The site on 50S ribosomal protein L11 methyltransferase poses a mixed chemical problem: aspartates and a glutamate surround aromatic and aliphatic side chains, so an antibody Fv has to cover greasy surface while accommodating a lot of negative charge.

Target: MTRYYALVLVPEDVPEDEACDAAFDLLSPFILTDSGQPEDAKFDYLLDPEDISVIGEDEGDRNVWRAGDIADKLGQLQVEAIVTPDGRWHEVEPGQMWDDEAWVAKGGEILLRQPGCLALRHVLHT

Starting Fv: VH: QVQLQESGPGLVKPSQTLSLTCSFSGFSKSTRRMPLGWIRQPSGKGLEWLAHIYGKNIIWYNPSLKSRLTISKDTSKNQVSLKITSVTAADTAVYFCARLSTDTASLKSWGQGTLVTVSS VL: DIQMTQSTSSLSASVGDRVTITCRASQSIDDFLNWYQQKPGKAVKLLIYWADSLESGVPSRFSGSGSGTDYTLTISSLQQEDFATYFCQQIDRGKLTFGQGTKLEIK

Predicted starting complex, target first:
């Protein structure tokens, strides 16, 4: 199974019960579709649980955090991309993996700029 | 559970536009992220995927039919619509509405189908 | 374009038989291969997703296997209610393709 892990930071004022919809809105410009811009595409569909409340019951299965709570743990989450509330896509450089020290440092800084945001980890297909 | 109900014209003349509506109900959560699509089956033949829509405007079409298809979603009415232009006898089929599950990338819920016949 | 081929269009079997239905992709796909059951007058039913995962409520006599280009659906002990048409389906770049179907008939 091909998987691509991304964290989506939803705006801090978004209620938890709307967070999955807000994360989808932030991801939607990057979906390979007939209605979008192909050059912006990063993935072709979501492989996600449908409801935030059932995600992450165990530490290993958890997919939702406050961004500040995981800024120092990013290297444990297998995340290769972060989408910020302004809609920007940040990702590993070519040849980097999710645990690269430079990426983990950059991603941690991104998370600390938005520490109160919900960070939702998505499974994306490429 | 999720219920899907197709509605269509029954009979359409060649060269006209075929319009279909799918009504959906039975959700306990937001329908905004519910991908819905259309599949058709001519009598005695296989299934052919036509299109699906995710959110309001994230759309995929079958490439062989793309120039003739328009899918749209009205979340206030819990409806998805499909239009097929310039129909011929080859468009005679049972048309199904189905939900694409986001966690498995599979068509988890299907309607019962509605027959559309293209005949002069 | 990825094409899905079910080389057997119909297959005759008896209650209690072990049945294997095959599906081949025109090029290697990820294990995003799904199996569906269709009976006349009933809604189409998902059986197997991701090549080998059993959908909730589907009897354990159904199983899937395969990878790359070659996939199989197996019914370990055929029941009377299993006589139906079976379709494989893949998704690639958001677009769906079905196999032609295999009709399983009573012998």
């Amino acid at each position: 199974m091909t998987r691509y892990y991304a964290l989506v930071l939803v705006p801090e004022d978004v209620p938890e019960d709307e967070a999955c919809d807000a994360a989808f809105d932030l991801l939607s410009p990057f979906i390979l579709t007939d209605s979008g811009q192909p050059e912006d595409a990063k993935f072709d569909y979501l492989l996600d649980p449908e409801d935030i409340s059932v995600i992450g019951e165990d530490e290993g299965d958890r997919n939702v955090w406050r961004a500040g709570d995981i800024a120092d743990k990013l290297g444990q989450l297998q995340v290769e991309a972060i989408v910020t509330p302004d809609g920007r896509w940040h990702e590993v450089e070519p040849g980097q993996m999710w645990d690269d020290e430079a990426w983990v440092a950059k991603g941690g800084e991104i998370l600390l700029r938005q520490p109160g945001c919900l960070a939702l980890r998505h499974v994306l297909h490429t | 559970q999720v219920q899907l109900q197709e509605s269509g014209p029954g009979l359409v003349k060649p060269s006209q536009t075929l319009s279909l509506t799918c009504s959906f109900s039975g959700f306990s959560k937001s329908t905004r992220r519910m991908p819905l699509g259309w599949i058709r089956q001519p009598s005695g033949k296989g299934l052919e995927w036509l299109a699906h829509i995710y959110g309001k405007n994230i759309i995929w079409y079958n490439p062989s039919l793309k120039s003739r298809l328009t899918i749209s979603k009205d979340t206030s009415k819990n409806q998805v619509s499909l239009k097929i232009t310039s129909v011929t006898a080859a468009d005679t089929a049972v048309y199904f509405c189905a939900r694409l599950s986001t966690d498995t990338a599979s068509l988890k819920s299907w309607g019962q189908g509605t027959l559309v016949t293209v005949s002069s | 374009d990825i094409q899905m081929t079910q080389s057997t269009s119909s297959l005759s079997a008896s209650v209690g038989d072990r049945v294997t239905i095959t599906c081949r992709a025109s090029q290697s796909i990820d294990d995003f291969l799904n199996w569906y059951q269709q009976k006349p007058g009933k809604a189409v039913k998902l059986l197997i997703y991701w090549a080998d995962s059993l959908e909730s409520g589907v009897p354990s006599r159904f199983s899937g296997s395969g990878s790359g280009t070659d996939y199989t659906l197996t019914i370990s002990s055929l029941q009377q209610e299993d006589f139906a048409t079976y379709f494989c389906q893949q998704i690639d770049r958001g677009k769906l393709t079905f196999g032609q179907g295999t009709k399983l008939e009573i012998k």

All structures and binding outcomes here are computed, not measured. Numbering is sequential along each chain. Antibody residues carry a VH or VL label, and unlabelled residues belong to the target.

## Candidate 1

VH S30R and VH Y61G replace a serine that hydrogen-bonds to D21 and a tyrosine that meets D34 through packing and a backbone hydrogen bond. The pair is predicted to impair binding severely. No reliable pose emerges, so the cause is unclear, though glycine may loosen the backbone facing D34.

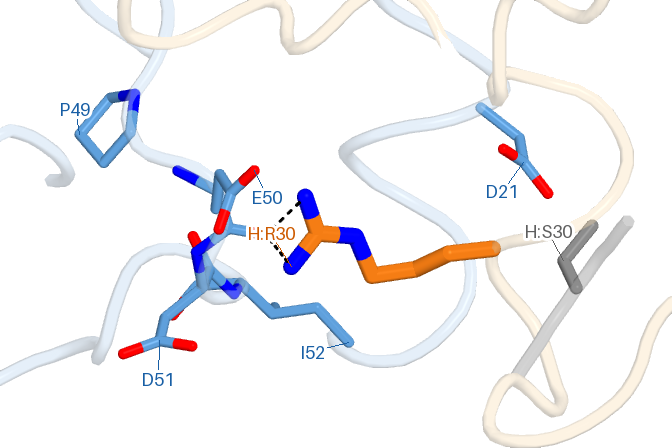
VH S30R near D21, E50 and D51, with the old side chain gray, the new one orange and target residues blue. Dashes in these pictures mark polar contacts in a single prediction; the text counts only contacts that most of the models share.

## Candidate 2

VL F32E swaps out a ring lying against M1, Y45, L47 and H125. Predicted binding stays about level. Glutamate loses L47 but keeps the others and hydrogen-bonds to Y45 and H125, plausibly an even trade. Ties are not carried forward, so the starting Fv remains the current lead.

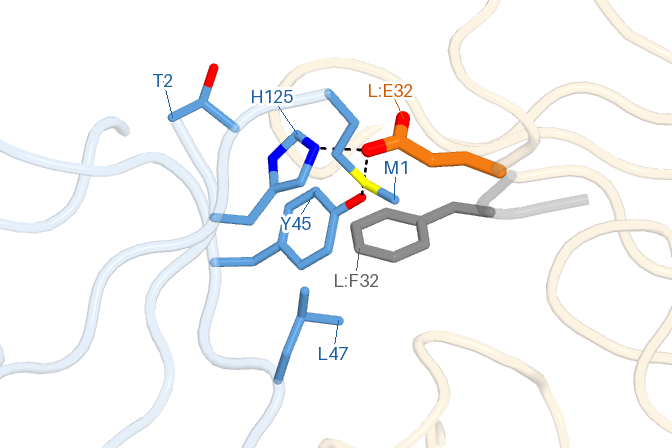
VL F32E with M1, Y45, L47 and H125.

## Candidate 3

VH R33H alters an arginine that covers C20 and F24 and salt-bridges D21, while VL R93K alters one touching L32 and D44. Binding is predicted to hold steady. Histidine still contacts D21 and F24, and lysine keeps the backbone hydrogen bond to D44. That may be enough, even though salt bridges to D21 and D25 disappear.

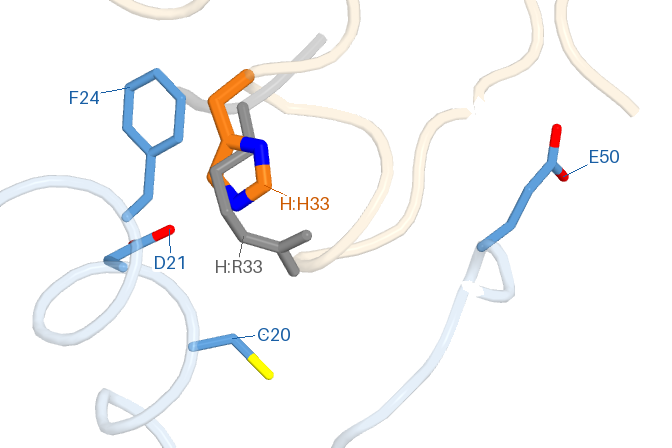
VH R33H beside C20, D21 and F24.

## Candidate 4

VH T102Y is paired with VL R93V. The threonine hydrogen-bonds to the D48 backbone, and the arginine rests against L32 and D44. These changes are predicted to diminish binding. The pose is uncertain, but tyrosine may fit poorly where a small hydroxyl side chain meets the target backbone.

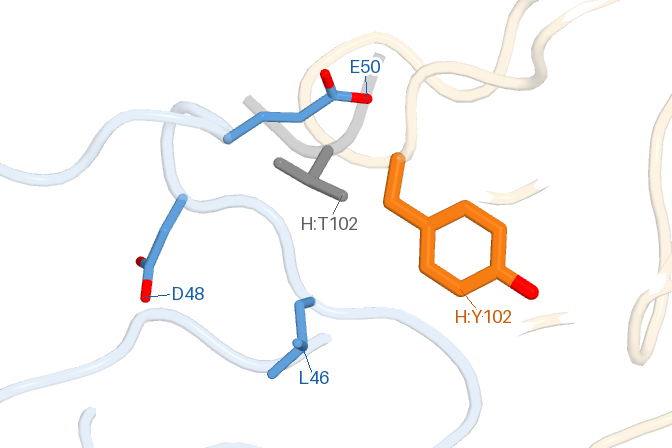
VH T102Y near L46, D48 and E50.

## Candidate 5

VH Y54N removes a ring from F24 and L46, and VL F32Y adds a hydroxyl to the ring against M1, Y45, L47 and H125. Together they are predicted to impair binding. Lost aromatic packing is a reasonable suspect, though there is no dependable structure to check.

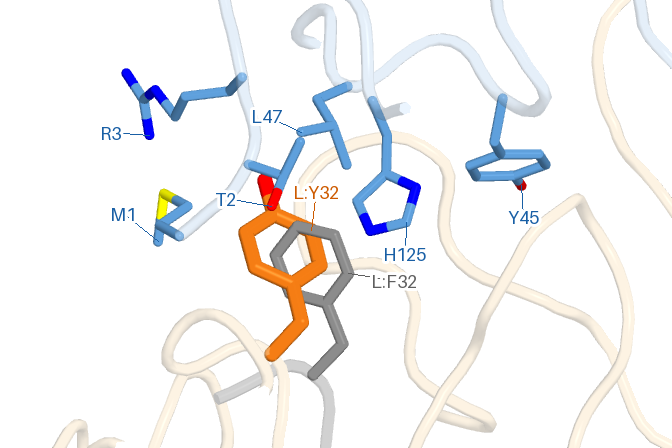
VL F32Y among M1, Y45, L47 and H125.

## Candidate 6

VH R33N shortens the arginine on C20, D21 and F24, and VL I91A trims an isoleucine touching Y45. This is predicted to diminish binding sharply. The complex cannot be placed with confidence; shrinking both side chains may cost too much packing.

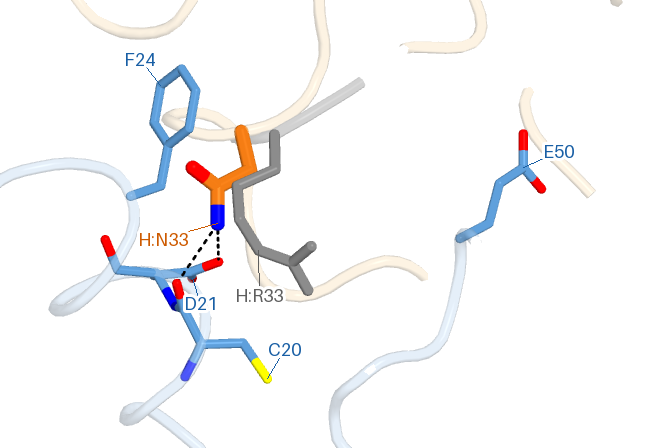
VH R33N with C20, D21 and F24.

## Candidate 7

VH R32G deletes a side chain that touches D21 and salt-bridges D25, while VH D103E lengthens an acid close to E50. The prediction is essentially unchanged. Glycine makes no lasting contact and glutamate only grazes L47, suggesting that the D25 bridge is dispensable here.

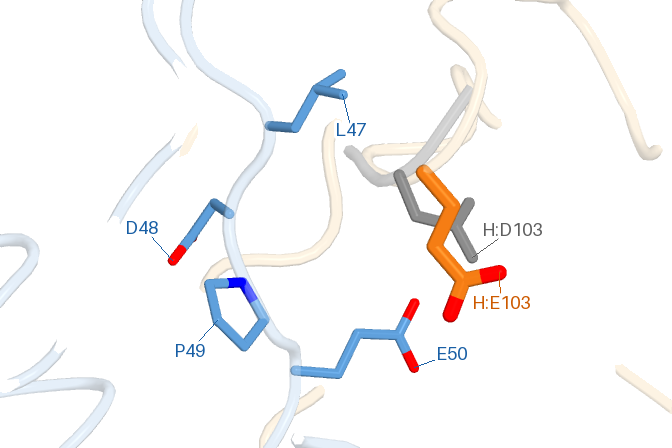
VH D103E beside L47, D48, P49 and E50.

## Candidate 8

VH S30Q and VL F32T change the serine bonded to D21 and the ring on M1, Y45, L47 and H125. Little difference in binding is predicted. Glutamine just brushes C20, and threonine hardly reaches Y45. The contacts don't explain why so much lost packing is tolerated.

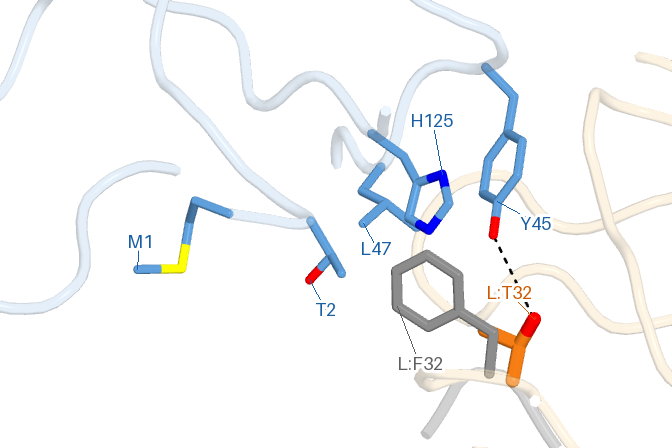
VL F32T near M1, Y45, L47 and H125.

## Candidate 9

VH D103A removes the negative charge next to E50. Predicted binding neither rises nor falls appreciably. Alanine packs against P49 and forms a main-chain hydrogen bond with D48, gains perhaps offset by VH Y61 losing its packing against D34.

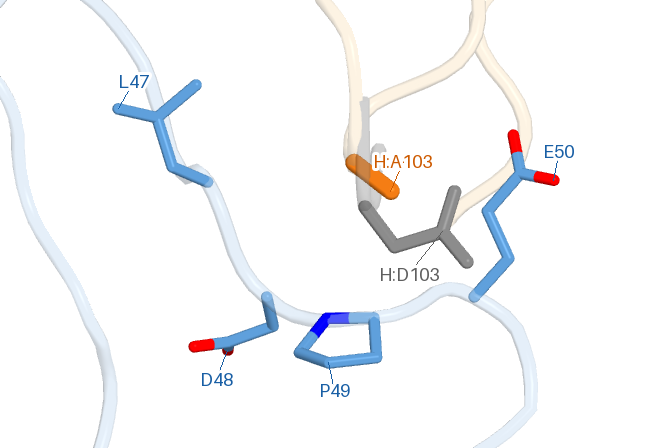
VH D103A with D48, P49 and E50.

## Candidate 10

VH S30N puts an amide in place of the serine bonded to D21. The change is predicted to be neutral. Asparagine gives up that bond and only skims E50 and D51, so the bond probably contributes little. The starting Fv is still the current lead.

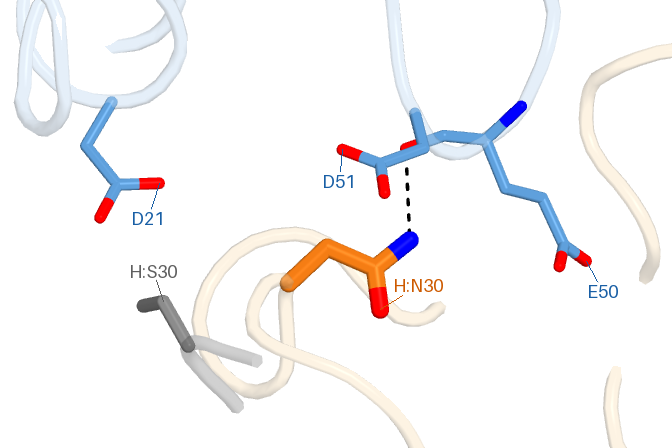
VH S30N near D21, E50 and D51.

## Candidate 11

VH W60N replaces a tryptophan that lies on I31 and T33 and hydrogen-bonds to the L32 backbone. VL D92R reverses a negative charge close to D44. The combination is predicted to boost binding greatly and becomes the current lead.

Asparagine keeps T33 and hydrogen-bonds to the D34 backbone. Arginine scarcely reaches D44, so relief of repulsion is a likelier explanation than a new ion pair. Elsewhere, VH R32 gains packing against F24 and D25, while VH R33 loses its D21 bridge. Neither change can be credited alone.

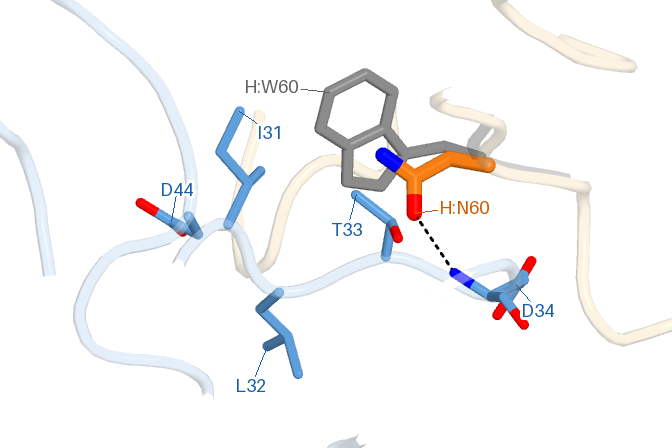
VH W60N alongside I31, L32, T33 and D34.

## Candidate 12

VH S30E replaces the serine bonded to D21, and VL R92Y replaces the new arginine at the edge of D44. The result is predicted to impair binding heavily. Glutamate finds no stable partner, and tyrosine only brushes D44. Since neutral amides are tolerated at VH 30, repulsion from D21 is plausible, as is a cost for losing positive charge at VL 92.

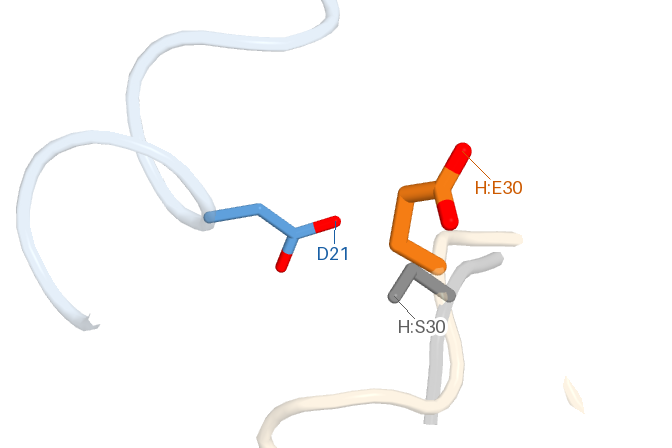
VH S30E with D21.

## Candidate 13

VH T102R changes a threonine that now sits against L46, and VL K95N removes a salt bridge to D34. This pair is predicted to diminish binding drastically. Without a trustworthy pose, crowding at VH 102 and the missing bridge both remain possible causes.

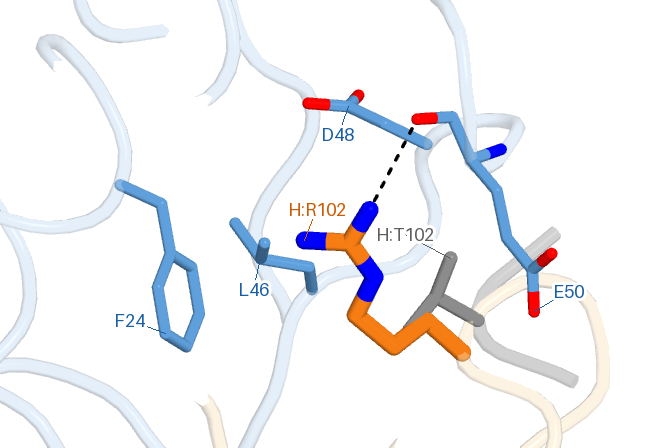
VH T102R near F24, L46, D48 and E50.

## Candidate 14

VH I59K alters a residue whose backbone bonds to D34 and S35, and VH A105L enlarges an alanine touching Y45. They are predicted to improve binding, and both join the current lead.

Leucine spans Y45, L47 and H125, while VH P35 and VH Y54 also gain contact with Y45. Lysine bonds through its backbone to T33 and D34. Fuller burial of the hydrophobic patch probably helps, though extra positive charge could also suit this acidic surface.

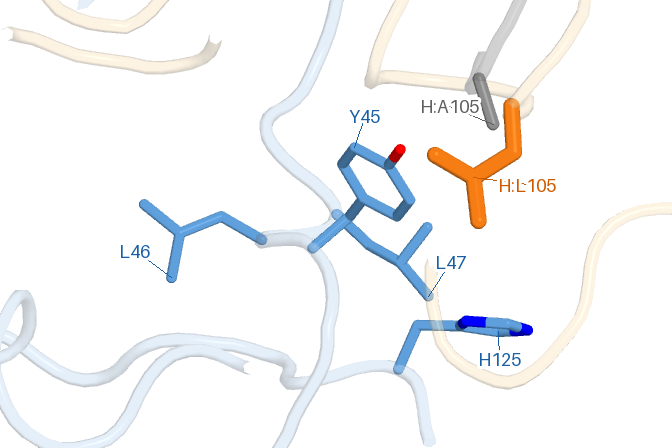
VH A105L with Y45, L46, L47 and H125.

## Candidate 15

VH M34S replaces a methionine with no persistent target contact, and VH P35Y replaces the proline against Y45. The two are predicted to impair binding. Tyrosine still meets Y45 and serine grazes E50, but VH S30 and VH R32 lose contacts with D21, and VH R32 leaves F24. The bulky ring or the missing methionine may reshape the loop.

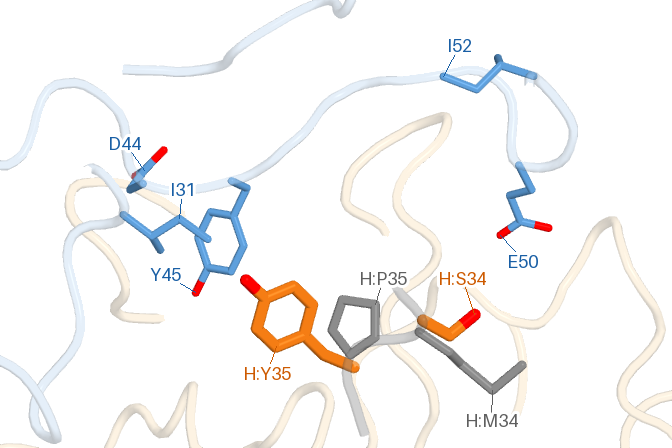
VH P35Y and VH M34S near I31, D44, Y45 and E50.

## Candidate 16

VH P35I changes the same proline on Y45, this time alone. It is predicted to boost binding and is carried forward. Isoleucine keeps the contact, and VH H52 now packs against and hydrogen-bonds to Y45. Those histidine contacts also appear in the previous candidate, so the likely advantage is enclosing Y45 while disturbing the loop less.

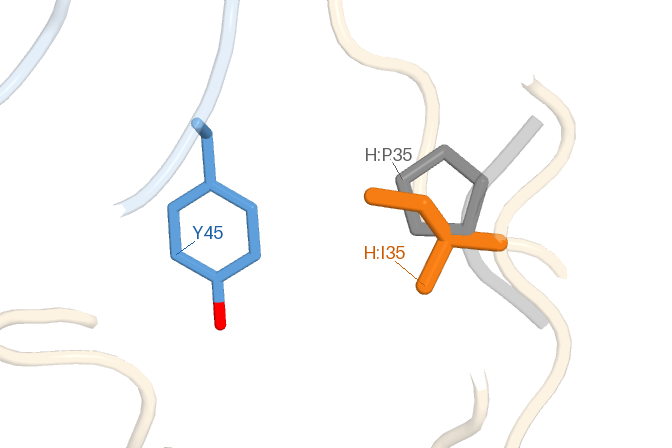
VH P35I beside Y45.

## What the predictions favor

The best design carries VH P35I, VH I59K, VH W60N, VH A105L and VL D92R, and is predicted to bind far better than the starting Fv.

Final Fv: VH: QVQLQESGPGLVKPSQTLSLTCSFSGFSKSTRRMILGWIRQPSGKGLEWLAHIYGKNIKNYNPSLKSRLTISKDTSKNQVSLKITSVTAADTAVYFCARLSTDTLSLKSWGQGTLVTVSS VL: DIQMTQSTSSLSASVGDRVTITCRASQSIDDFLNWYQQKPGKAVKLLIYWADSLESGVPSRFSGSGSGTDYTLTISSLQQEDFATYFCQQIRRGKLTFGQGTKLEIK

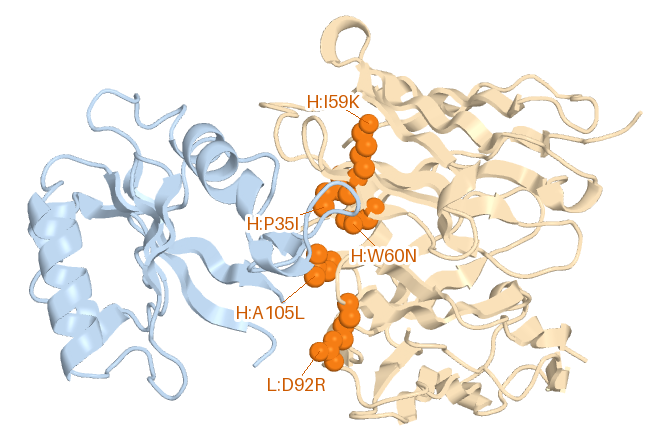
The final complex, with the target pale blue, the binder pale orange and side chains that differ from the start as orange spheres.

The predictions favor enclosing Y45 with medium-sized aliphatic side chains: VH I35, VH L105 and VL I91. An aromatic at VH 54 extends that cover to F24 and I31. Only VH P35I shows its benefit in isolation.

Around the acidic rim, they favor arginine over aspartate at VL 92, lysine at VL 95 to pair with D34, and a small polar residue at VH 60, flanked by backbone hydrogen bonds to D34. VH 33 suits arginine or histidine, both of which reach F24, and VH 102 suits a compact hydrogen-bonding threonine near D48 and E50.

VL 32, VH 32 and VH 103 look comparatively forgiving. Judging from paired changes, avoid charged residues at VH 30, glycine at VH 61, bulk at VH 102, and trimming VH 54 or VL 91. Positive charge is no general remedy for this acidic site: the predictions favor it only in particular positions.